# Substitutions in a nanobody against a Fulvimarina DUF2218 protein

The target was a DUF2218 domain-containing protein from Fulvimarina.

Target sequence: MPASSTTFQTENATRYKQAMAKHFGHKIPVEETESAAVLGFEIGSGTIAITGDGLALTASSASADDLATIEDVLERHLERFAFREEFPKLHWQRAEAGEEG

Starting nanobody, numbered sequentially along the chain: QVQLVESGGGSAQPGGSLRLSCAVSGSISGISVMGWFRQAPGKQRELVARIVSSSGSTNYADSVKGRFTISRDNGWNTVYLQSNSLKPEDSAVYYCNVITLNEETYSVYSYWGQGTQVTVSS

Computed backbone of the complex, before any changes:
């Protein structure tokens, strides 16, 4: 199953995870724990997880094209909530490295 | 609803260039991903290039890297494919594709143009 991931270093990881979970929870299924939020899109899923130095974002979908859309949604919304700090272009890595594409 | 109008296809000599355009109208605030696909006779439709609306990130098929450039016109909702150093193998029907996202429901919709023929002489 196509999947990708990226990271974002920040000291505000908990605040951003909570803000994203609250925003999406008004619109789509969200499962939230202290350390992560799982977002249930019709086209796949996204995960926002707190790490030791920031956030890890993952996207997964049956379709590589839908995967690009989930990456866009996650990055764009994180950038929105991170408006008080510099937000770099995130580098998404596809999880099936070495597999046929 | 989103409507796609493609232009810029036609004939070229090997080594020549064509610029394809796809004008996107309708609910333009919801566009998430834009792209170009192509289908040659006897082959499956393949991705040529993709651009993500928010970040501007691009992806290219290996067969066109360094020769083709996808871009968009800010505020006009037009996506372009600048196709340089054309080869006979690039001959195909080229399709514009737009993926929209509704931020009220996070539903995703895919729209396709009718296609424009690119023919590179052998």
């Amino acid at each position: 199953m196509p999947a990708s991931s990226t990271t974002f270093q920040t000291e505000n990881a908990t605040r951003y995870k909570q803000a994203m979970a609250k925003h999406f929870g008004h619109k789509i299924p969200v499962e939230e724990t202290e350390s992560a939020a799982v977002l249930g899109f019709e086209i796949g899923s996204g995960t926002i997880a707190i790490t030791g130095d920031g956030l890890a974002l993952t996207a997964s979908s049956a379709s590589a094209d839908d995967l690009a859309t989930i990456e866009d949604v996650l990055e764009r919304h994180l950038e929105r909530f991170a408006f008080r700090e510099e937000f770099p272009k995130l580098h998404w890595q596809r999880a099936e490295a070495g597999e046929e594409g | 609803q989103v409507q796609l109008v493609e232009s810029g296809g036609g004939s070229a000599q090997p080594g020549g260039s064509l610029r394809l355009s796809c004008a996107v109208s309708g609910s333009i605030s919801g566009i998430s991903v834009m792209g170009w696909f192509r289908q040659a006779p006897g082959k499956q439709r393949e991705l040529v290039a993709r651009i993500v609306s928010s970040s501007g990130s691009t992806n290219y098929a290996d067969s066109v890297k360094g020769r083709f450039t996808i871009s968009r016109d800010n505020g006009w909702n037009t996506v372009y494919l600048q196709s340089n150093s054309l080869k006979p193998e690039d001959s195909a029907v080229y399709y514009c594709n737009v993926i929209t996202l509704n931020e009220e429901t996070y539903s995703v919709y895919s729209y396709w143009g009718q296609g424009t023929q690119v023919t590179v002489s052998s």

All structures and binding effects here were computed rather than measured, and experiments might show otherwise.

## Variant 1: Tyr106Asn

Tyr106, in the binder's CDR3, hydrogen-bonded to target His23 and His77 and lay against Phe24, Lys27, Ile28, Phe41, Val73 and His77. Substituting asparagine greatly reduced predicted target engagement relative to the starting design, which remained the incumbent.

The variant could not be placed reliably on the target. Asparagine can form hydrogen bonds, but was probably too short to reach the histidines or fill this largely hydrophobic pocket.

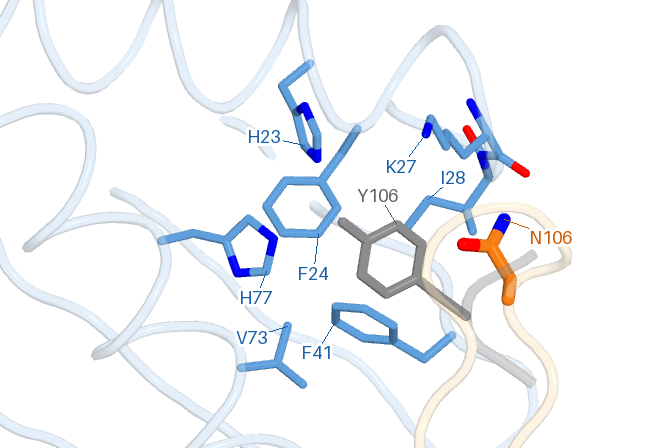
Tyr106Asn laid onto the earlier pose, with the old side chain gray, the new one orange, and target His23, Phe24, Lys27, Ile28, Phe41, Val73 and His77 blue. Only one of the repeated predictions is pictured each time, with dashes for its possible hydrogen bonds; a bond that most other predictions lack is treated as absent in the text.

## Variant 2: Ser107Asp

Ser107 in CDR3 only grazed Glu42 in a target loop. After Ser107Asp, the predicted affinity was far lower, and serine was kept.

No dependable complex emerged. Repulsion between the new carboxylate and that of target Glu42 was a plausible cause.

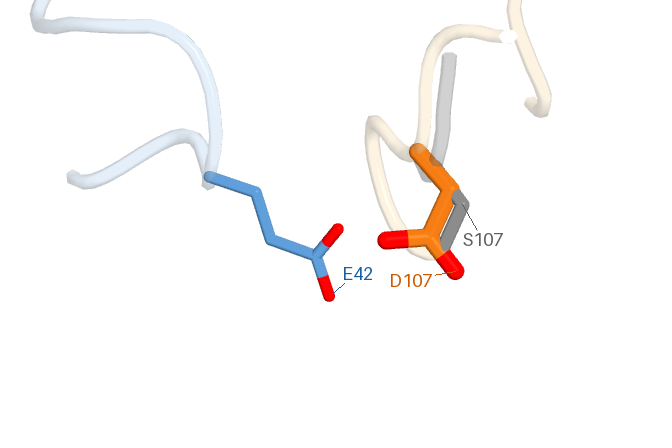
Ser107Asp laid onto the earlier pose, beside target Glu42.

## Variant 3: Leu101Phe

Leu101 in CDR3 rested on Val73 in a target helix. Introducing phenylalanine was predicted to lower binding, so the incumbent stood.

Phe101 touched both Val73 and Phe41 of the target, while binder Tyr106 lost those same contacts. Binder Glu103 gained a hydrogen bond to target His77, and its backbone bond to target Lys27 passed to binder Glu104. The larger ring appeared to compete with Tyr106 for space.

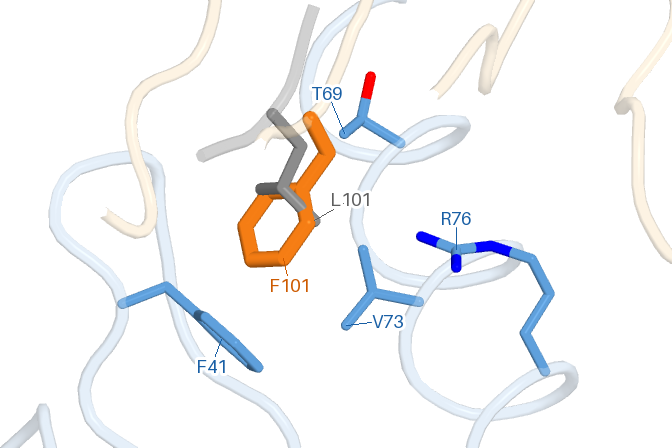
Leu101Phe with target Phe41, Thr69, Val73 and Arg76.

## Variant 4: Glu103Ile

Glu103 in CDR3 formed salt bridges with target Arg76 and Arg80 and a backbone hydrogen bond to Lys27. The effect of Glu103Ile on modelled engagement was a large reduction, and it was dropped.

The binding pose was uncertain. Isoleucine cannot pair with arginine, so the substitution likely left two positive charges on the target helix without their partner.

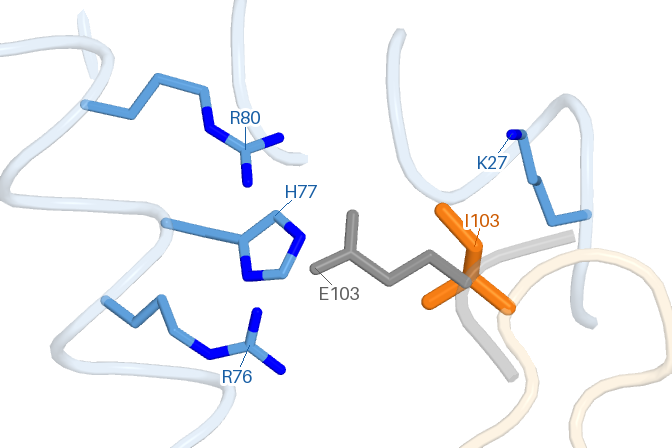
Glu103Ile laid onto the earlier pose, with target Lys27, Arg76, His77 and Arg80.

## Variant 5: Thr105Tyr

Thr105 in CDR3 made only marginal contact with target Ile28. After Thr105Tyr, the computed affinity was much lower, and threonine stayed.

No reliable pose was found, and the faint original contact did not explain so large a loss. The small, branched threonine may have helped shape the loop between binder Glu103 and Tyr106.

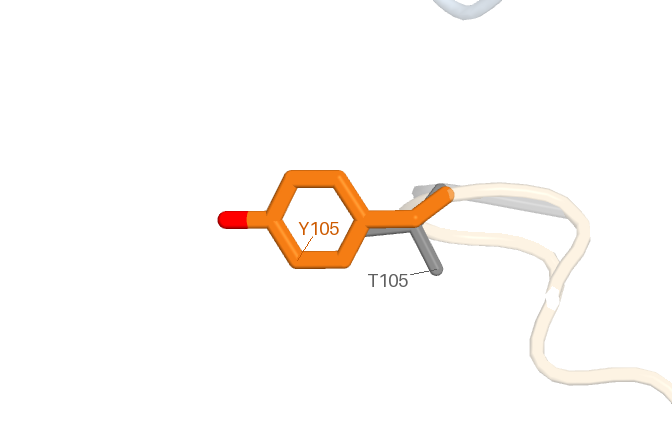
Thr105Tyr, with no target residue near enough to be drawn.

## Variant 6: Tyr106Phe

Binder Tyr106 held its ring in the pocket around target Phe24 and Phe41 while hydrogen-bonding to His23 and His77. Introducing phenylalanine, which lacks only the hydroxyl, was predicted to lower binding sharply. Tyrosine was retained.

The variant had no trustworthy pose. Since the ring was preserved, the loss pointed to the hydroxyl and its bonds to the histidines.

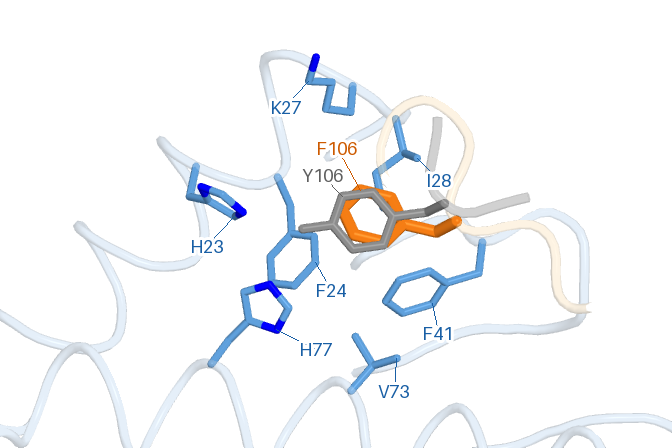
Tyr106Phe with target His23, Phe24, Lys27, Ile28, Phe41, Val73 and His77.

## Variant 7: Ser54Trp

Ser54 in CDR2 hydrogen-bonded to target Asp72 and sat against Arg76. With tryptophan there, predicted engagement fell far below that of the incumbent, still the starting design.

The complex could not be modelled with confidence. Tryptophan probably forfeited the hydrogen bond and was too bulky to sit so close to the helix.

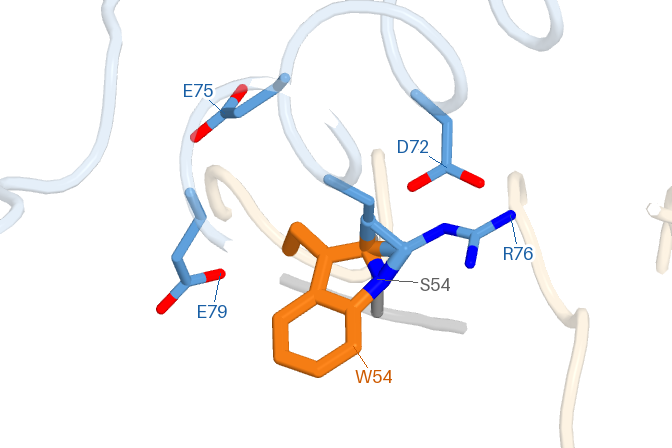
Ser54Trp with target Asp72, Glu75, Arg76 and Glu79.

## Variant 8: Ser107Arg

Binder Ser107, in glancing contact with target Glu42, was changed to arginine. After this substitution, the predicted affinity was higher, and the variant became the incumbent.

Arg107 lay against Glu42, although no salt bridge was seen. Together with the loss from aspartate, this suggested that a positive charge suited the position beside the acidic target residue.

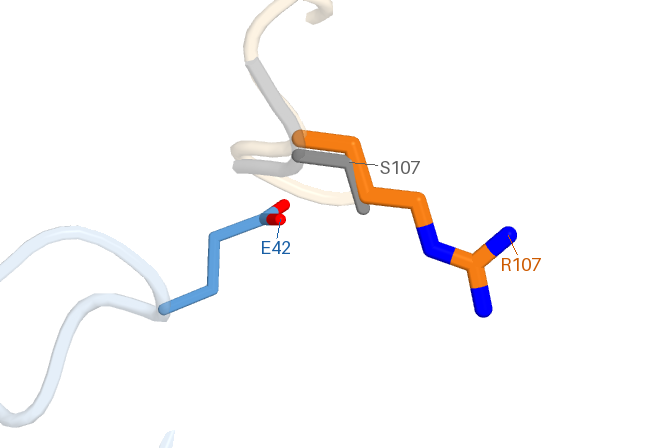
Ser107Arg beside target Glu42.

## Variant 9: Ser110Lys

Ser110 in CDR3 had no consistent contact with the target. Introducing lysine was predicted to raise binding, and Ser110Lys was carried forward with Ser107Arg.

Lys110 formed a salt bridge with Asp66 on a target helix. The long, charged side chain apparently spanned a gap that serine could not, without costing other contacts.

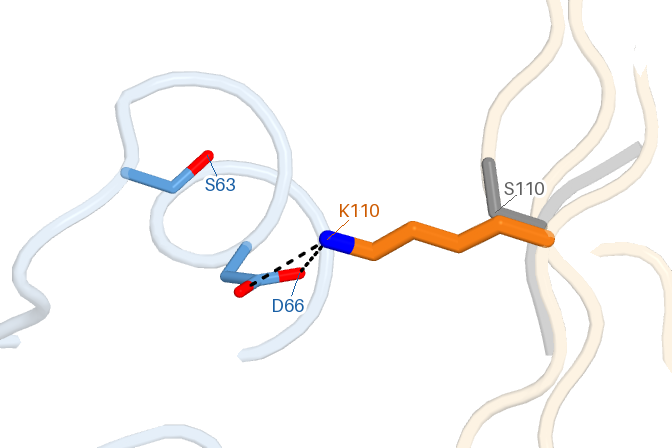
Ser110Lys with target Ser63 and Asp66.

## Variant 10: Val52Ile

Val52 in CDR2 leaned on target Asp72. Val52Ile left modelled engagement comparable to the incumbent's and was not adopted.

Ile52 kept that contact and also reached target Ala68. There seemed to be room for the extra carbon, but little to gain from it.

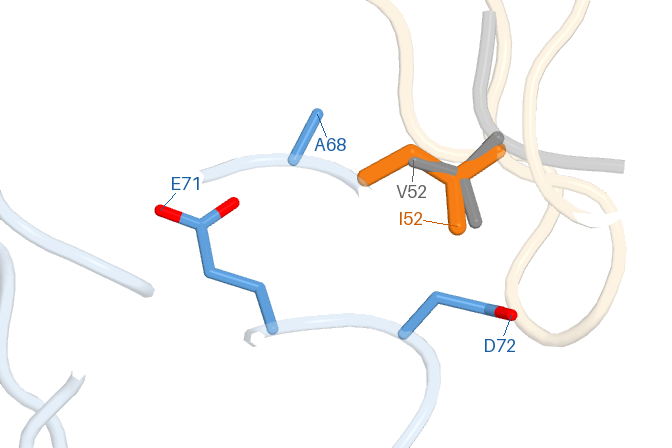
Val52Ile with target Ala68, Glu71 and Asp72.

## Variant 11: Tyr106Met

Binder Tyr106 bridged target His23 and His77 and filled the hydrophobic pocket beside them. After Tyr106Met, the computed affinity was lower, and the incumbent was unchanged.

Met106 still touched target Phe24, Lys27 and Ile28, but lost Phe41, Val73 and both histidines. A flexible nonpolar chain apparently replaced part of the ring's packing and none of the hydrogen bonding.

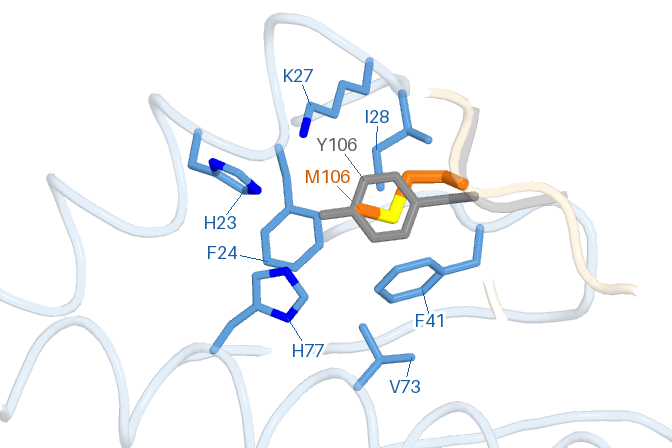
Tyr106Met with target His23, Phe24, Lys27, Ile28, Phe41, Val73 and His77.

## Variant 12: Tyr106Phe on Ser107Arg/Ser110Lys

The hydroxyl linking binder Tyr106 to target His23 and His77 was removed again, now with Arg107 and Lys110 in the binder. Introducing Tyr106Phe was predicted to lower binding greatly, and it was discarded.

Phe106 contacted target His23, Phe24, Lys27 and Ile28 without either hydrogen bond. Binder Ser32 gained packing against target Asp72, as did binder Ile99 against target Thr69. Binder Glu103 exchanged its backbone bond to target Lys27 for a hydrogen bond to His77. These adjustments seemingly could not make up for the hydroxyl.

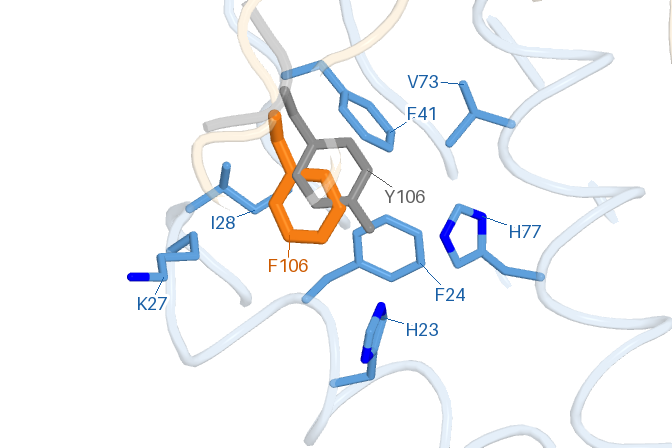
Tyr106Phe among target His23, Phe24, Lys27, Ile28, Phe41, Val73 and His77.

## Variant 13: Ser55Gln

Ser55 in CDR2 brushed Lys89 in a target loop. With glutamine in its place, predicted engagement was comparable to the incumbent's, so serine stayed.

Gln55 made fuller contact with Lys89. Resting on a flexible lysine at the edge of the site probably added little.

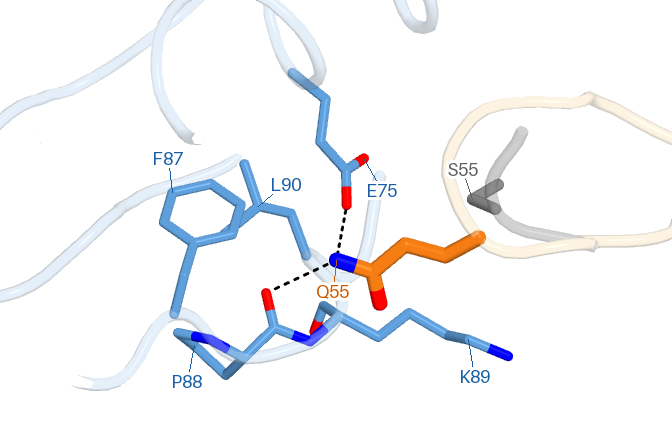
Ser55Gln with target Glu75, Phe87, Pro88, Lys89 and Leu90.

## Variant 14: Leu101Arg

Binder Leu101 made a nonpolar contact with target Val73. After Leu101Arg, the expected affinity was far lower, and the incumbent held.

No convincing pose was obtained. Arginine likely forced a long, charged group onto a hydrophobic spot, close to the like charge of target Arg76.

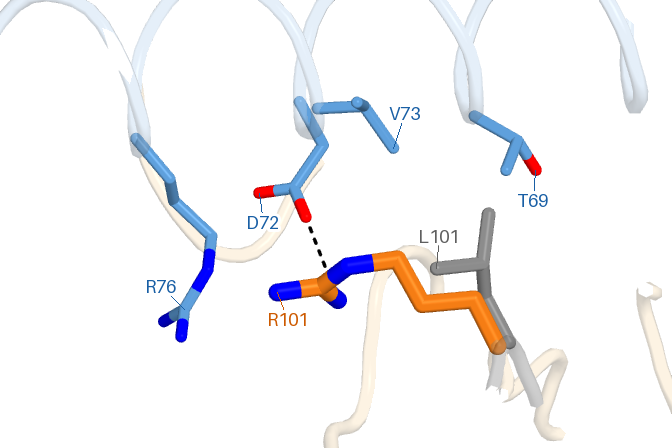
Leu101Arg with target Thr69, Asp72, Val73 and Arg76.

## Variant 15: Leu101Ile

Binder Leu101, against target Val73, was exchanged for its isomer isoleucine. Introducing Leu101Ile was predicted to raise binding, and it joined Ser107Arg/Ser110Lys in the incumbent.

Ile101 also touched Val73, so the contacts did not explain the gain. Branching nearer the backbone may have improved the fit or steadied the loop, without phenylalanine's bulk or arginine's charge.

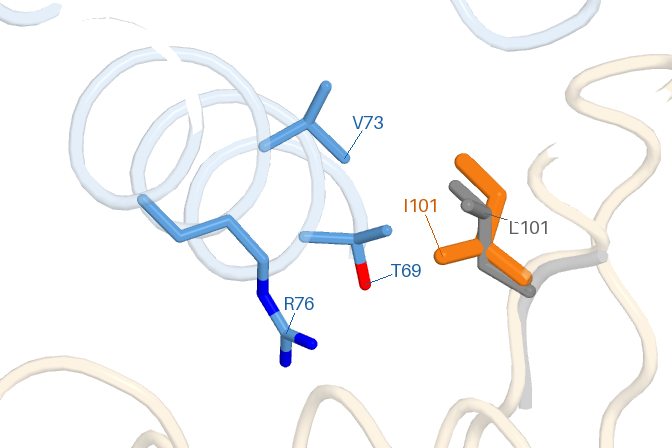
Leu101Ile with target Thr69, Val73 and Arg76.

## Variant 16: Val52Ile on Leu101Ile/Ser107Arg/Ser110Lys

Binder Val52 still lay against target Asp72. Val52Ile gave modelled engagement comparable to that of the new incumbent, and valine was kept.

Ile52 again added target Ala68, while binder Ser54 lost its packing against target Arg76. Similar outcomes in two backgrounds suggested that either branched residue would serve.

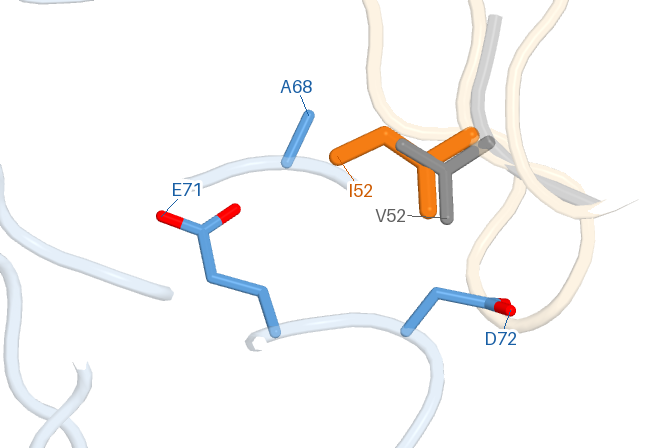
Val52Ile beside target Ala68, Glu71 and Asp72.

## Variant 17: Tyr106Phe on Leu101Ile/Ser107Arg/Ser110Lys

In this incumbent, Tyr106 retained its pocket contacts and its hydrogen bonds to target His23 and His77. After Tyr106Phe, the predicted affinity was far lower, and tyrosine remained.

Phe106 preserved the packing against target Phe24, Lys27, Ile28, Phe41, Val73 and His77, and binder Glu103 gained a hydrogen bond to that same His77. Only the tyrosine's hydrogen bonds were missing, the clearest indication that packing alone was insufficient here.

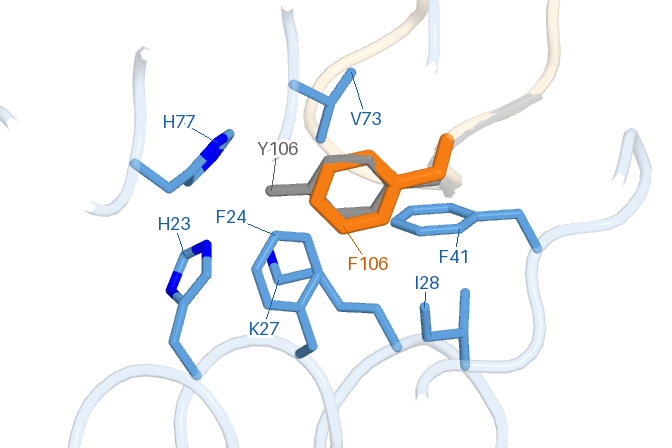
Tyr106Phe alongside target His23, Phe24, Lys27, Ile28, Phe41, Val73 and His77.

## The resulting design and what the predictions favored

The best design was Leu101Ile/Ser107Arg/Ser110Lys, with a confidently modelled interface and far better predicted binding than the start.

Final sequence: QVQLVESGGGSAQPGGSLRLSCAVSGSISGISVMGWFRQAPGKQRELVARIVSSSGSTNYADSVKGRFTISRDNGWNTVYLQSNSLKPEDSAVYYCNVITINEETYRVYKYWGQGTQVTVSS

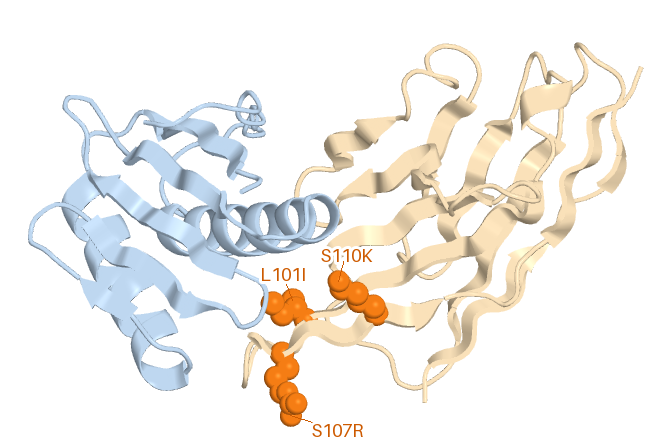
The final complex, with the target pale blue, the binder pale orange and the Leu101Ile/Ser107Arg/Ser110Lys side chains as orange spheres.

The predictions favored a binder anchored through CDR3. Position 106 needed tyrosine, with its ring in the hydrophobic pocket and its hydroxyl bonded to target His23 and His77. Position 101 suited a compact aliphatic residue against target Val73, with isoleucine the best of those tried. The preferred charge depended on the local surface: glutamate at 103 for target Arg76 and Arg80, lysine at 110 for target Asp66, and arginine at 107 near target Glu42, although that last contact was not a steady feature of the final model.

Outside CDR3, binder Ser32 and Ser54 hydrogen-bonded to target Asp72, and either valine or isoleucine fitted at 52. Binder Val33 and Ile99 covered target Thr69, while binder Phe37 and Arg50 met target Asp65, the arginine through a salt bridge. Those four residues and Ser32 were never varied, so their preferences remained unknown.

The predictions disfavored losing the hydroxyl at binder position 106 or the acid at 103, putting large aromatic residues at 54, 101 or 105, and placing arginine at 101 or aspartate at 107. Extra packing at 52 or 55 brought no clear predicted benefit. The modelled gains came from leaving the anchors intact and matching shape and charge around them.